Designing a nanobody against a minor capsid protein

This site on a minor capsid protein mixes greasy methionine and leucine side chains with charged aspartate and lysine. The chemical problem is to cover the nonpolar surface without stripping water from a charge that then finds no partner.

The target sequence is: MQWKPIIVTVKQDSGEEDALGNPIYSKVDIDTFNGRFTEYNQTDFAMLGYDTYSDSRKLLIPNFNRELYDNVVSFTVEGKVYNVDMYKDLTKYGLFYITRYRK

The starting nanobody is: QVQLVESGGGLVQAGDSLRLSCAASGRTDSTHILGWFRQAPGKERERVASIFRFNGRTDYADSVKGRFTISRDNAKRTLYLQMNTLKPEDTAVYYCAALDDADNLYWGQGTQVTVSS

Residues are numbered sequentially along each chain, not by an antibody scheme. All structures and binding changes here are computed, not measured. Each candidate is built on the best design so far, called the parent sequence, and compared with it.

1. Would the Gly35Leu/Arg57Lys/Ala97Arg/Asp100Asn candidate bind more weakly than the parent sequence, or more strongly? More weakly, by prediction, so it is dropped. In the parent, binder Arg57 forms a salt bridge with target Asp85 and a hydrogen bond with target Tyr101, while binder Gly35 and Ala97 lie beside target Met47. Leucine and arginine could crowd that methionine, and lysine offers fewer hydrogen bonds than arginine. The candidate cannot be placed reliably, however, so the cause stays open.

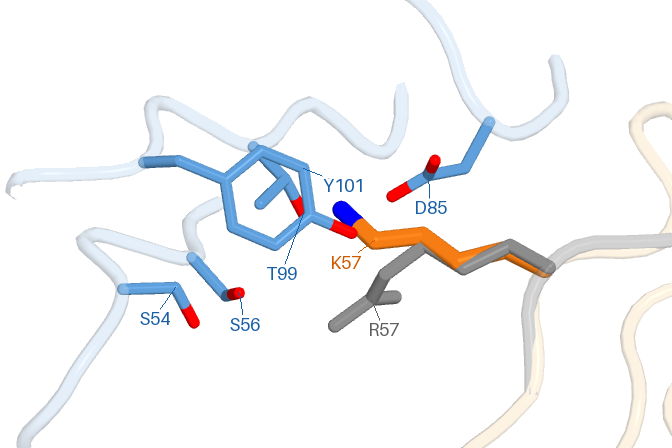
Arg57Lys is overlaid on the parent's pose near target Asp85, Thr99 and Tyr101, with the old side chain gray, the new one orange and target residues blue. Throughout, dashed lines are the polar contacts of just the one model drawn; the text follows the consensus of the predictions, so the two can differ.

2. Does Phe54Tyr/Asn55His/Ala97Met leave binding intact? No, it impairs predicted binding, and the parent stays. In the parent's CDR2, Phe54 rests on target Met86, and Asn55 hydrogen-bonds to target Asp85 and the backbone of target Val84. All three replacements are larger, so crowding is plausible, but no dependable structure shows where.

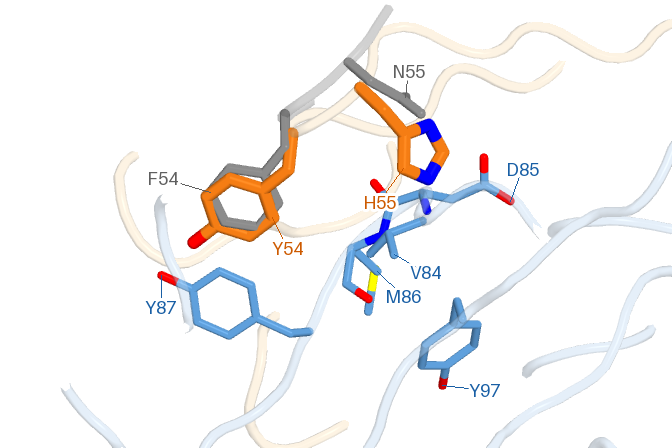
Phe54Tyr/Asn55His is overlaid on the parent's pose beside target Val84, Asp85 and Met86.

3. Would you expect Phe54Trp/Asp103Leu to help this binder engage the target? No, it is predicted to hinder engagement and is discarded. Leucine cannot keep the salt bridge between Asp103 in CDR3 and target Lys88, and tryptophan adds bulk beside target Met86. Either might be responsible, since the new arrangement is uncertain.

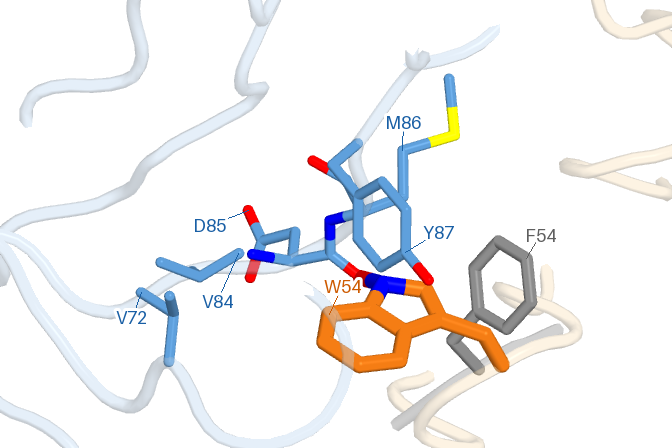
Phe54Trp is shown with target Val84, Asp85, Met86 and Tyr87.

4. Is binding impaired by Asn55Asp? Yes, predicted binding suffers, so asparagine stays. The substitution preserves size but turns an amide that can donate hydrogen bonds into a carboxylate that cannot. Although no reliable pose emerges, the likely costs are a lost bond to the target's Val84 backbone and repulsion from its Asp85.

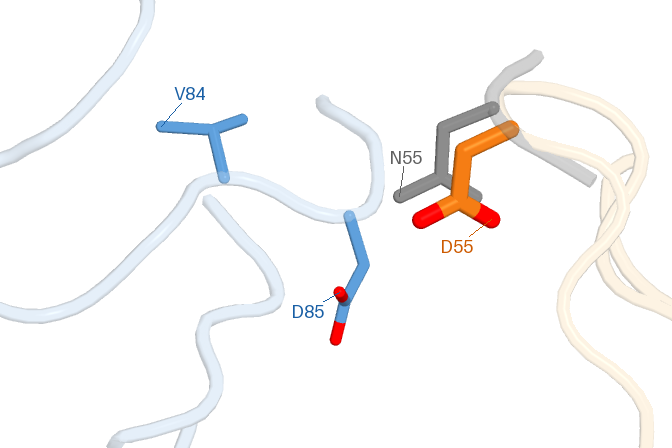
Asn55Asp is shown beside target Val84 and Asp85.

5. Which word fits the binding of the Phe52Asn candidate, stronger or weaker? Weaker, as computed, and the parent is kept. Phe52 in CDR2 lies against the target's Leu48, Asp85 and Met86, spanning a helix and a strand. A small polar amide probably cannot fill the space left by the ring, though its own contacts are unresolved.

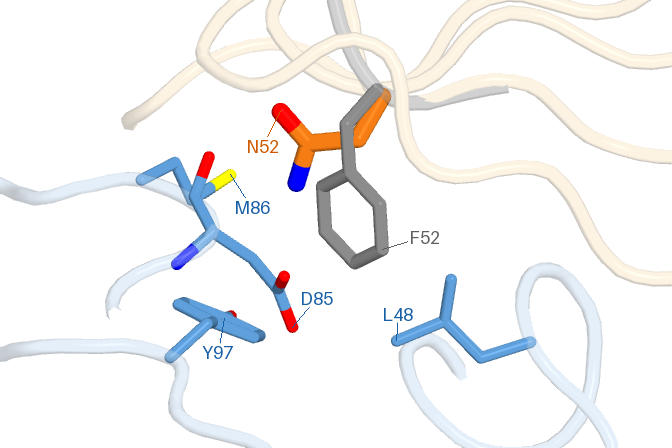
Phe52Asn is overlaid on the parent's pose among target Leu48, Asp85 and Met86.

6. What is the net effect on binding when the parent sequence takes Asn55Ser? A predicted gain, and serine is carried forward. Asparagine bonds to both Val84 and Asp85 of the target. Serine concentrates on Asp85, packing against it and hydrogen-bonding to its backbone, including through its own backbone. The shorter side chain may let the two main chains pair more closely, which apparently outweighs the loss of contact between binder Ile33 and target Met86.

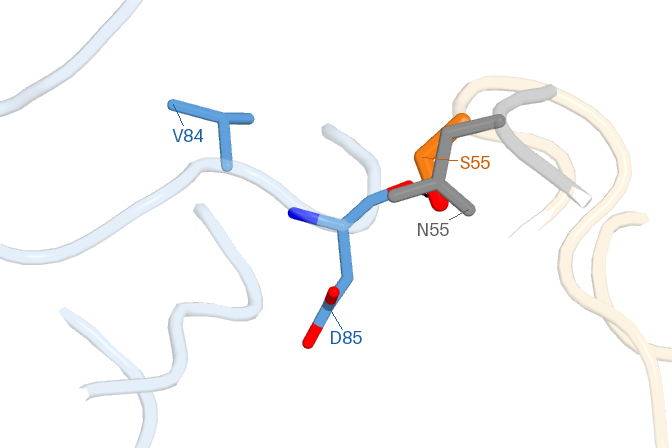
Asn55Ser is shown beside target Val84 and Asp85.

7. Would Ala97Ile/Leu99Met bind more weakly than the parent sequence, or more strongly? Probably neither: the predictions are roughly equal, and the parent stays. Both CDR3 positions still touch target Met47. Position 99 loses target Thr43, while binder Ile33 regains target Met86. This region seems to tolerate some exchange of nonpolar side chains without rewarding it.

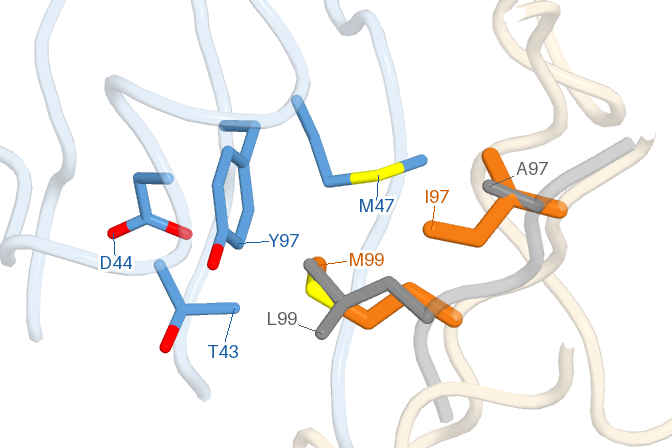
Ala97Ile/Leu99Met is shown with target Thr43, Asp44 and Met47.

8. Does His32Leu/Ile33Leu/Asp59Ile leave binding intact? Yes, and it improves predicted binding, so all three are kept. In CDR1, Leu32 holds target Met86 and adds target Lys88, while Leu33 reaches the target's Met86 as well as its Met47 and Leu48. In CDR2, Ile59 packs against target Leu48, replacing a negative charge close to target Asp51. Better nonpolar coverage and less repulsion could both contribute, but their shares cannot be separated.

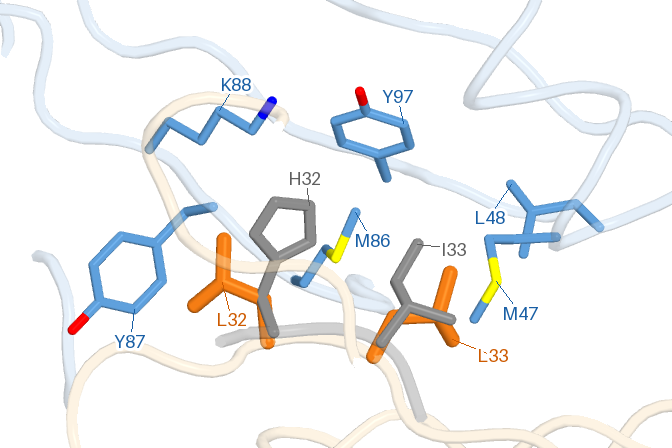
His32Leu/Ile33Leu is shown with target Met47, Leu48, Met86 and Lys88.

9. Would you expect Phe54Met/Leu99Glu to help the binder engage the target? Yes, it is predicted to help, and it becomes the parent. Glu99 keeps leucine's contact with target Thr43 and adds a salt bridge to target Lys88, despite lying near target Asp44. Binder Met54 touches only the target's Met86 and Tyr87, whereas the ring also reaches its Val84 and Asp85. Binder Ser55 and Arg57 both gain contact with that aspartate. The added polar interactions may account for the gain, though neither substitution is tested alone.

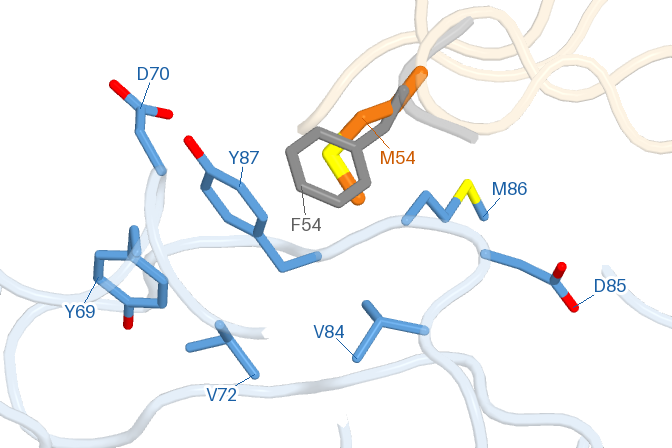
Phe54Met is shown beside target Val84, Asp85, Met86 and Tyr87.

10. Is binding impaired by Asp29Ser/Met54Lys/Asp101Ala/Asp103Tyr? Not at all; predicted binding is enhanced, and all four carry forward. Binder position 103 gives up a hydrogen bond to target Asn41 and a salt bridge to target Lys88. Its tyrosine instead packs against the target's Thr43 and Lys88 and hydrogen-bonds to target Tyr97. The backbones of binder Asp100 and Ala101 now bond to that lysine, so with binder Glu99 supplying a countercharge, the removed CDR3 acids may be surplus. Binder Lys54 only grazes the target, and position 29 makes no lasting contact before or after.

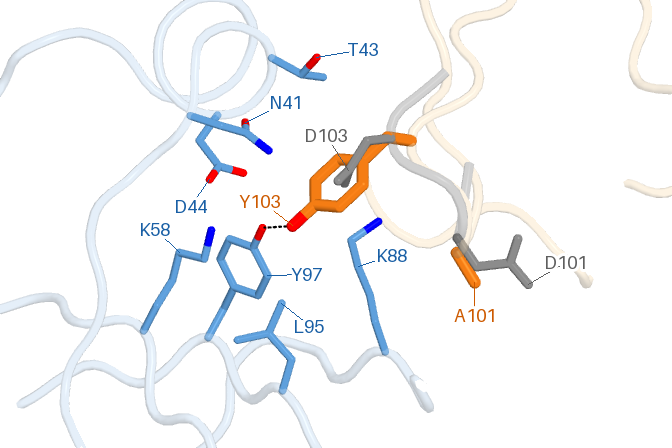
Asp101Ala/Asp103Tyr is shown with target Asn41, Thr43, Lys88 and Tyr97.

11. Is stronger or weaker the word for the binding of Phe52Leu/Ser55Gly? Far weaker, by prediction, so the parent stands. Leucine offers less surface than the ring lying across the target's Leu48, Asp85 and Met86. Glycine removes the hydroxyl beside target Asp85 and may loosen CDR2. Both explanations are tentative, because the candidate has no well-defined placement.

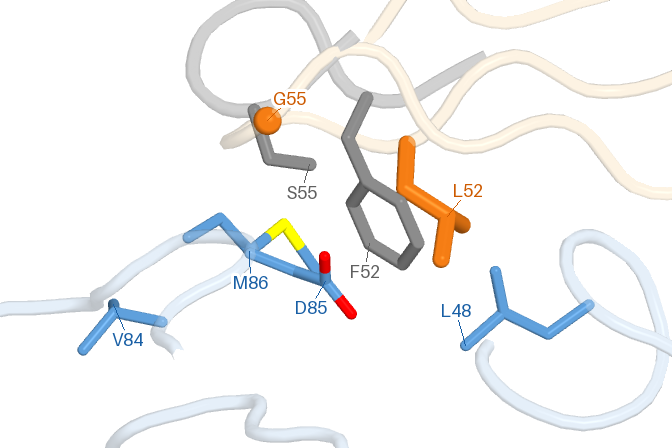
Phe52Leu/Ser55Gly is overlaid on the parent's pose near target Leu48, Asp85 and Met86.

12. What is the net effect of Gly35Ser/Phe52Leu/Glu99Asp/Tyr103Phe? A large loss in predicted binding, and none is kept. Binder Leu52 retains the ring's partners, but the shorter Asp99 loses the salt bridge to target Lys88, and Phe103 lacks the hydroxyl that bonds to target Tyr97. The nanobody shifts, its Phe37 leaving target Ala46 and Met47 and its Leu33 leaving target Leu48, while its Ser35 finds no steady partner. Weakened polar anchoring in CDR3 may permit that slide, though any of the four could contribute.

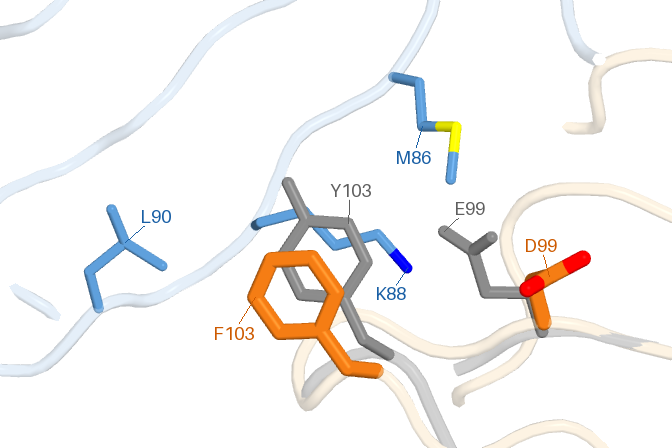
Glu99Asp/Tyr103Phe is shown near target Met86, Lys88 and Leu90, with the parent overlaid on the new pose.

13. Would Phe52Trp/Glu99Arg/Tyr103Trp bind more weakly than the parent sequence, or more strongly? Much more weakly, as modelled, and it is set aside. Arginine puts a positive charge where glutamate pairs with target Lys88. The tryptophans enlarge two rings that are already packed, and the tyrosine hydroxyl is lost. Repulsion and crowding are reasonable guesses, with no trustworthy structure to confirm them.

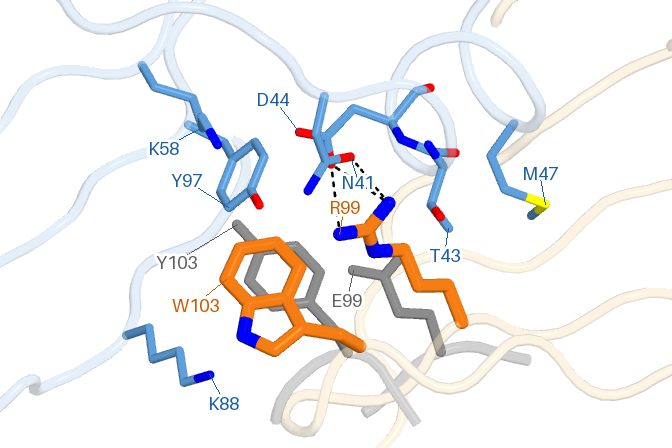
Glu99Arg/Tyr103Trp is shown with target Thr43, Asp44, Lys88 and Tyr97.

14. Does Leu33Trp/Ala101Tyr leave binding intact? No, computed binding is impaired, and the parent remains. Like leucine, binder Trp33 touches the target's Met47, Leu48 and Met86, but its neighbours rearrange. Binder Ser50 moves its hydrogen bond from the backbone of target Met47 to that of Leu48, and binder Phe37 and Ile59 lose target Ala46 and Leu48, respectively. Binder Tyr101 meets target Tyr87 but gives up the backbone bond to target Lys88. The extra bulk appears to disturb more than it adds.

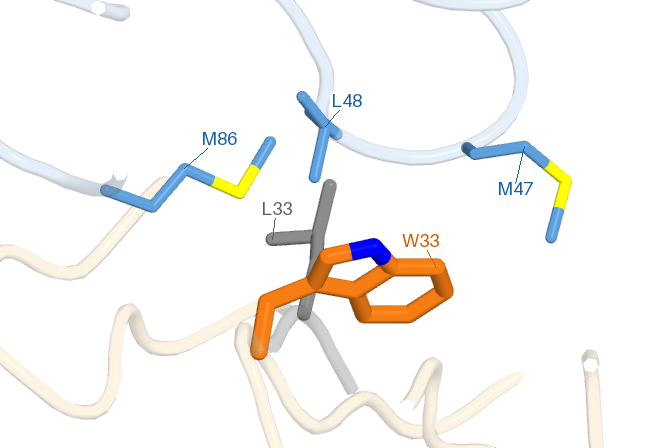
Leu33Trp is shown against target Met47, Leu48 and Met86.

15. Would you expect Ser55Lys/Arg57Tyr/Ala101Pro to help the binder engage the target? No, it is predicted to hinder engagement severely and is dropped. In the parent, Ser55 and Arg57 hold target Asp85 by a hydrogen bond and a salt bridge. Tyrosine lacks the charge, and lysine may be too long for serine's place. Proline could also distort the CDR3 backbone beside target Lys88. The candidate's geometry is too uncertain to decide among these.

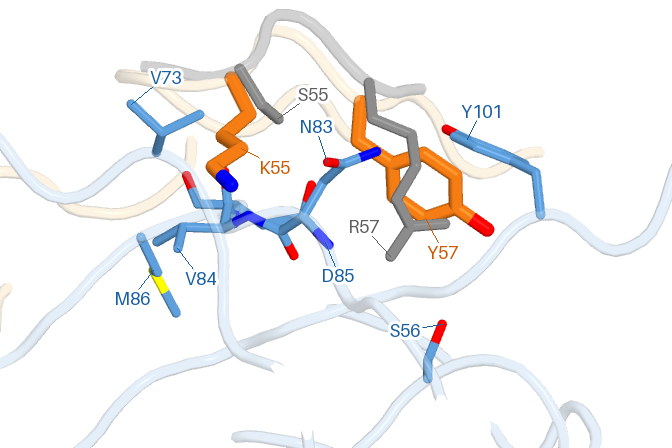
Ser55Lys/Arg57Tyr is overlaid on the parent's pose near target Val84, Asp85 and Tyr101.

16. Is binding impaired by Ser55His/Arg57Gln/Ile59Phe/Tyr103His? Yes, greatly, according to the prediction, and the parent is retained. Glutamine forfeits the salt bridge to target Asp85, binder His55 and Phe59 add bulk at existing contacts, and binder His103 may fall short of target Tyr97. These are inferences from the parent, as no convincing complex emerges.

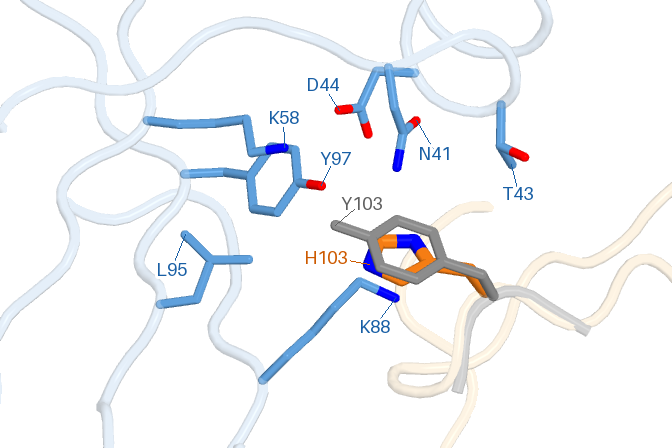
Tyr103His is overlaid on the parent's pose near target Thr43, Lys88 and Tyr97.

The best design overall is candidate 10, which carries Asp29Ser/His32Leu/Ile33Leu/Phe54Lys/Asn55Ser/Asp59Ile/Leu99Glu/Asp101Ala/Asp103Tyr relative to the start. Its interface is modelled with confidence, and it is predicted to bind far better than the starting nanobody.

Its sequence is: QVQLVESGGGLVQAGDSLRLSCAASGRTSSTLLLGWFRQAPGKERERVASIFRKSGRTIYADSVKGRFTISRDNAKRTLYLQMNTLKPEDTAVYYCAAEDAAYNLYWGQGTQVTVSS

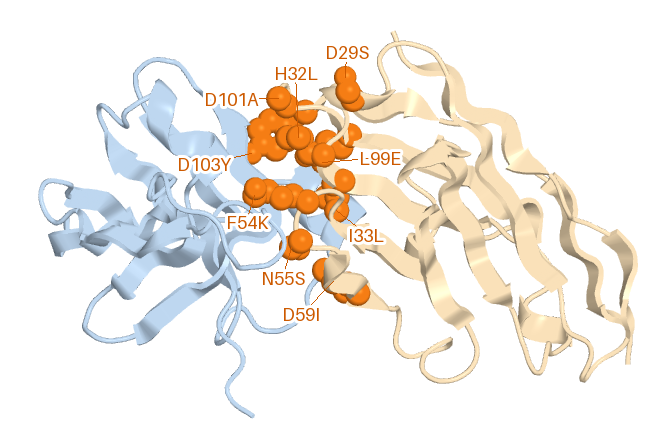
The whole final complex shows the target in pale blue and the binder in pale orange, with side chains that differ from the start as orange spheres.

The predictions favor a nonpolar cover over the target's Met47, Leu48 and Met86. The binder supplies it with leucines at 32, 33 and 105, isoleucine at 59 and phenylalanines at 37 and 52, helped by packing from its Arg47 and a hydrogen bond from its Ser50. At target Asp85, they favor a small, neutral hydrogen-bonding residue at binder position 55, with arginine at 57. At target Lys88, they favor the reach of glutamate at 99, backbone hydrogen bonds from 100 and 101, and a tyrosine at 103 that also bonds to target Tyr97. Binder position 54 does not appear to need a ring.

The clearest things to avoid, each tested alone, are aspartate at binder position 55 and asparagine in place of the ring at 52. Less certainly, because the substitutions come in groups, the predictions disfavor an acid at 59, losing arginine at 57, shortening the acid or reversing the charge at 99, and putting tryptophan where a smaller side chain already fits.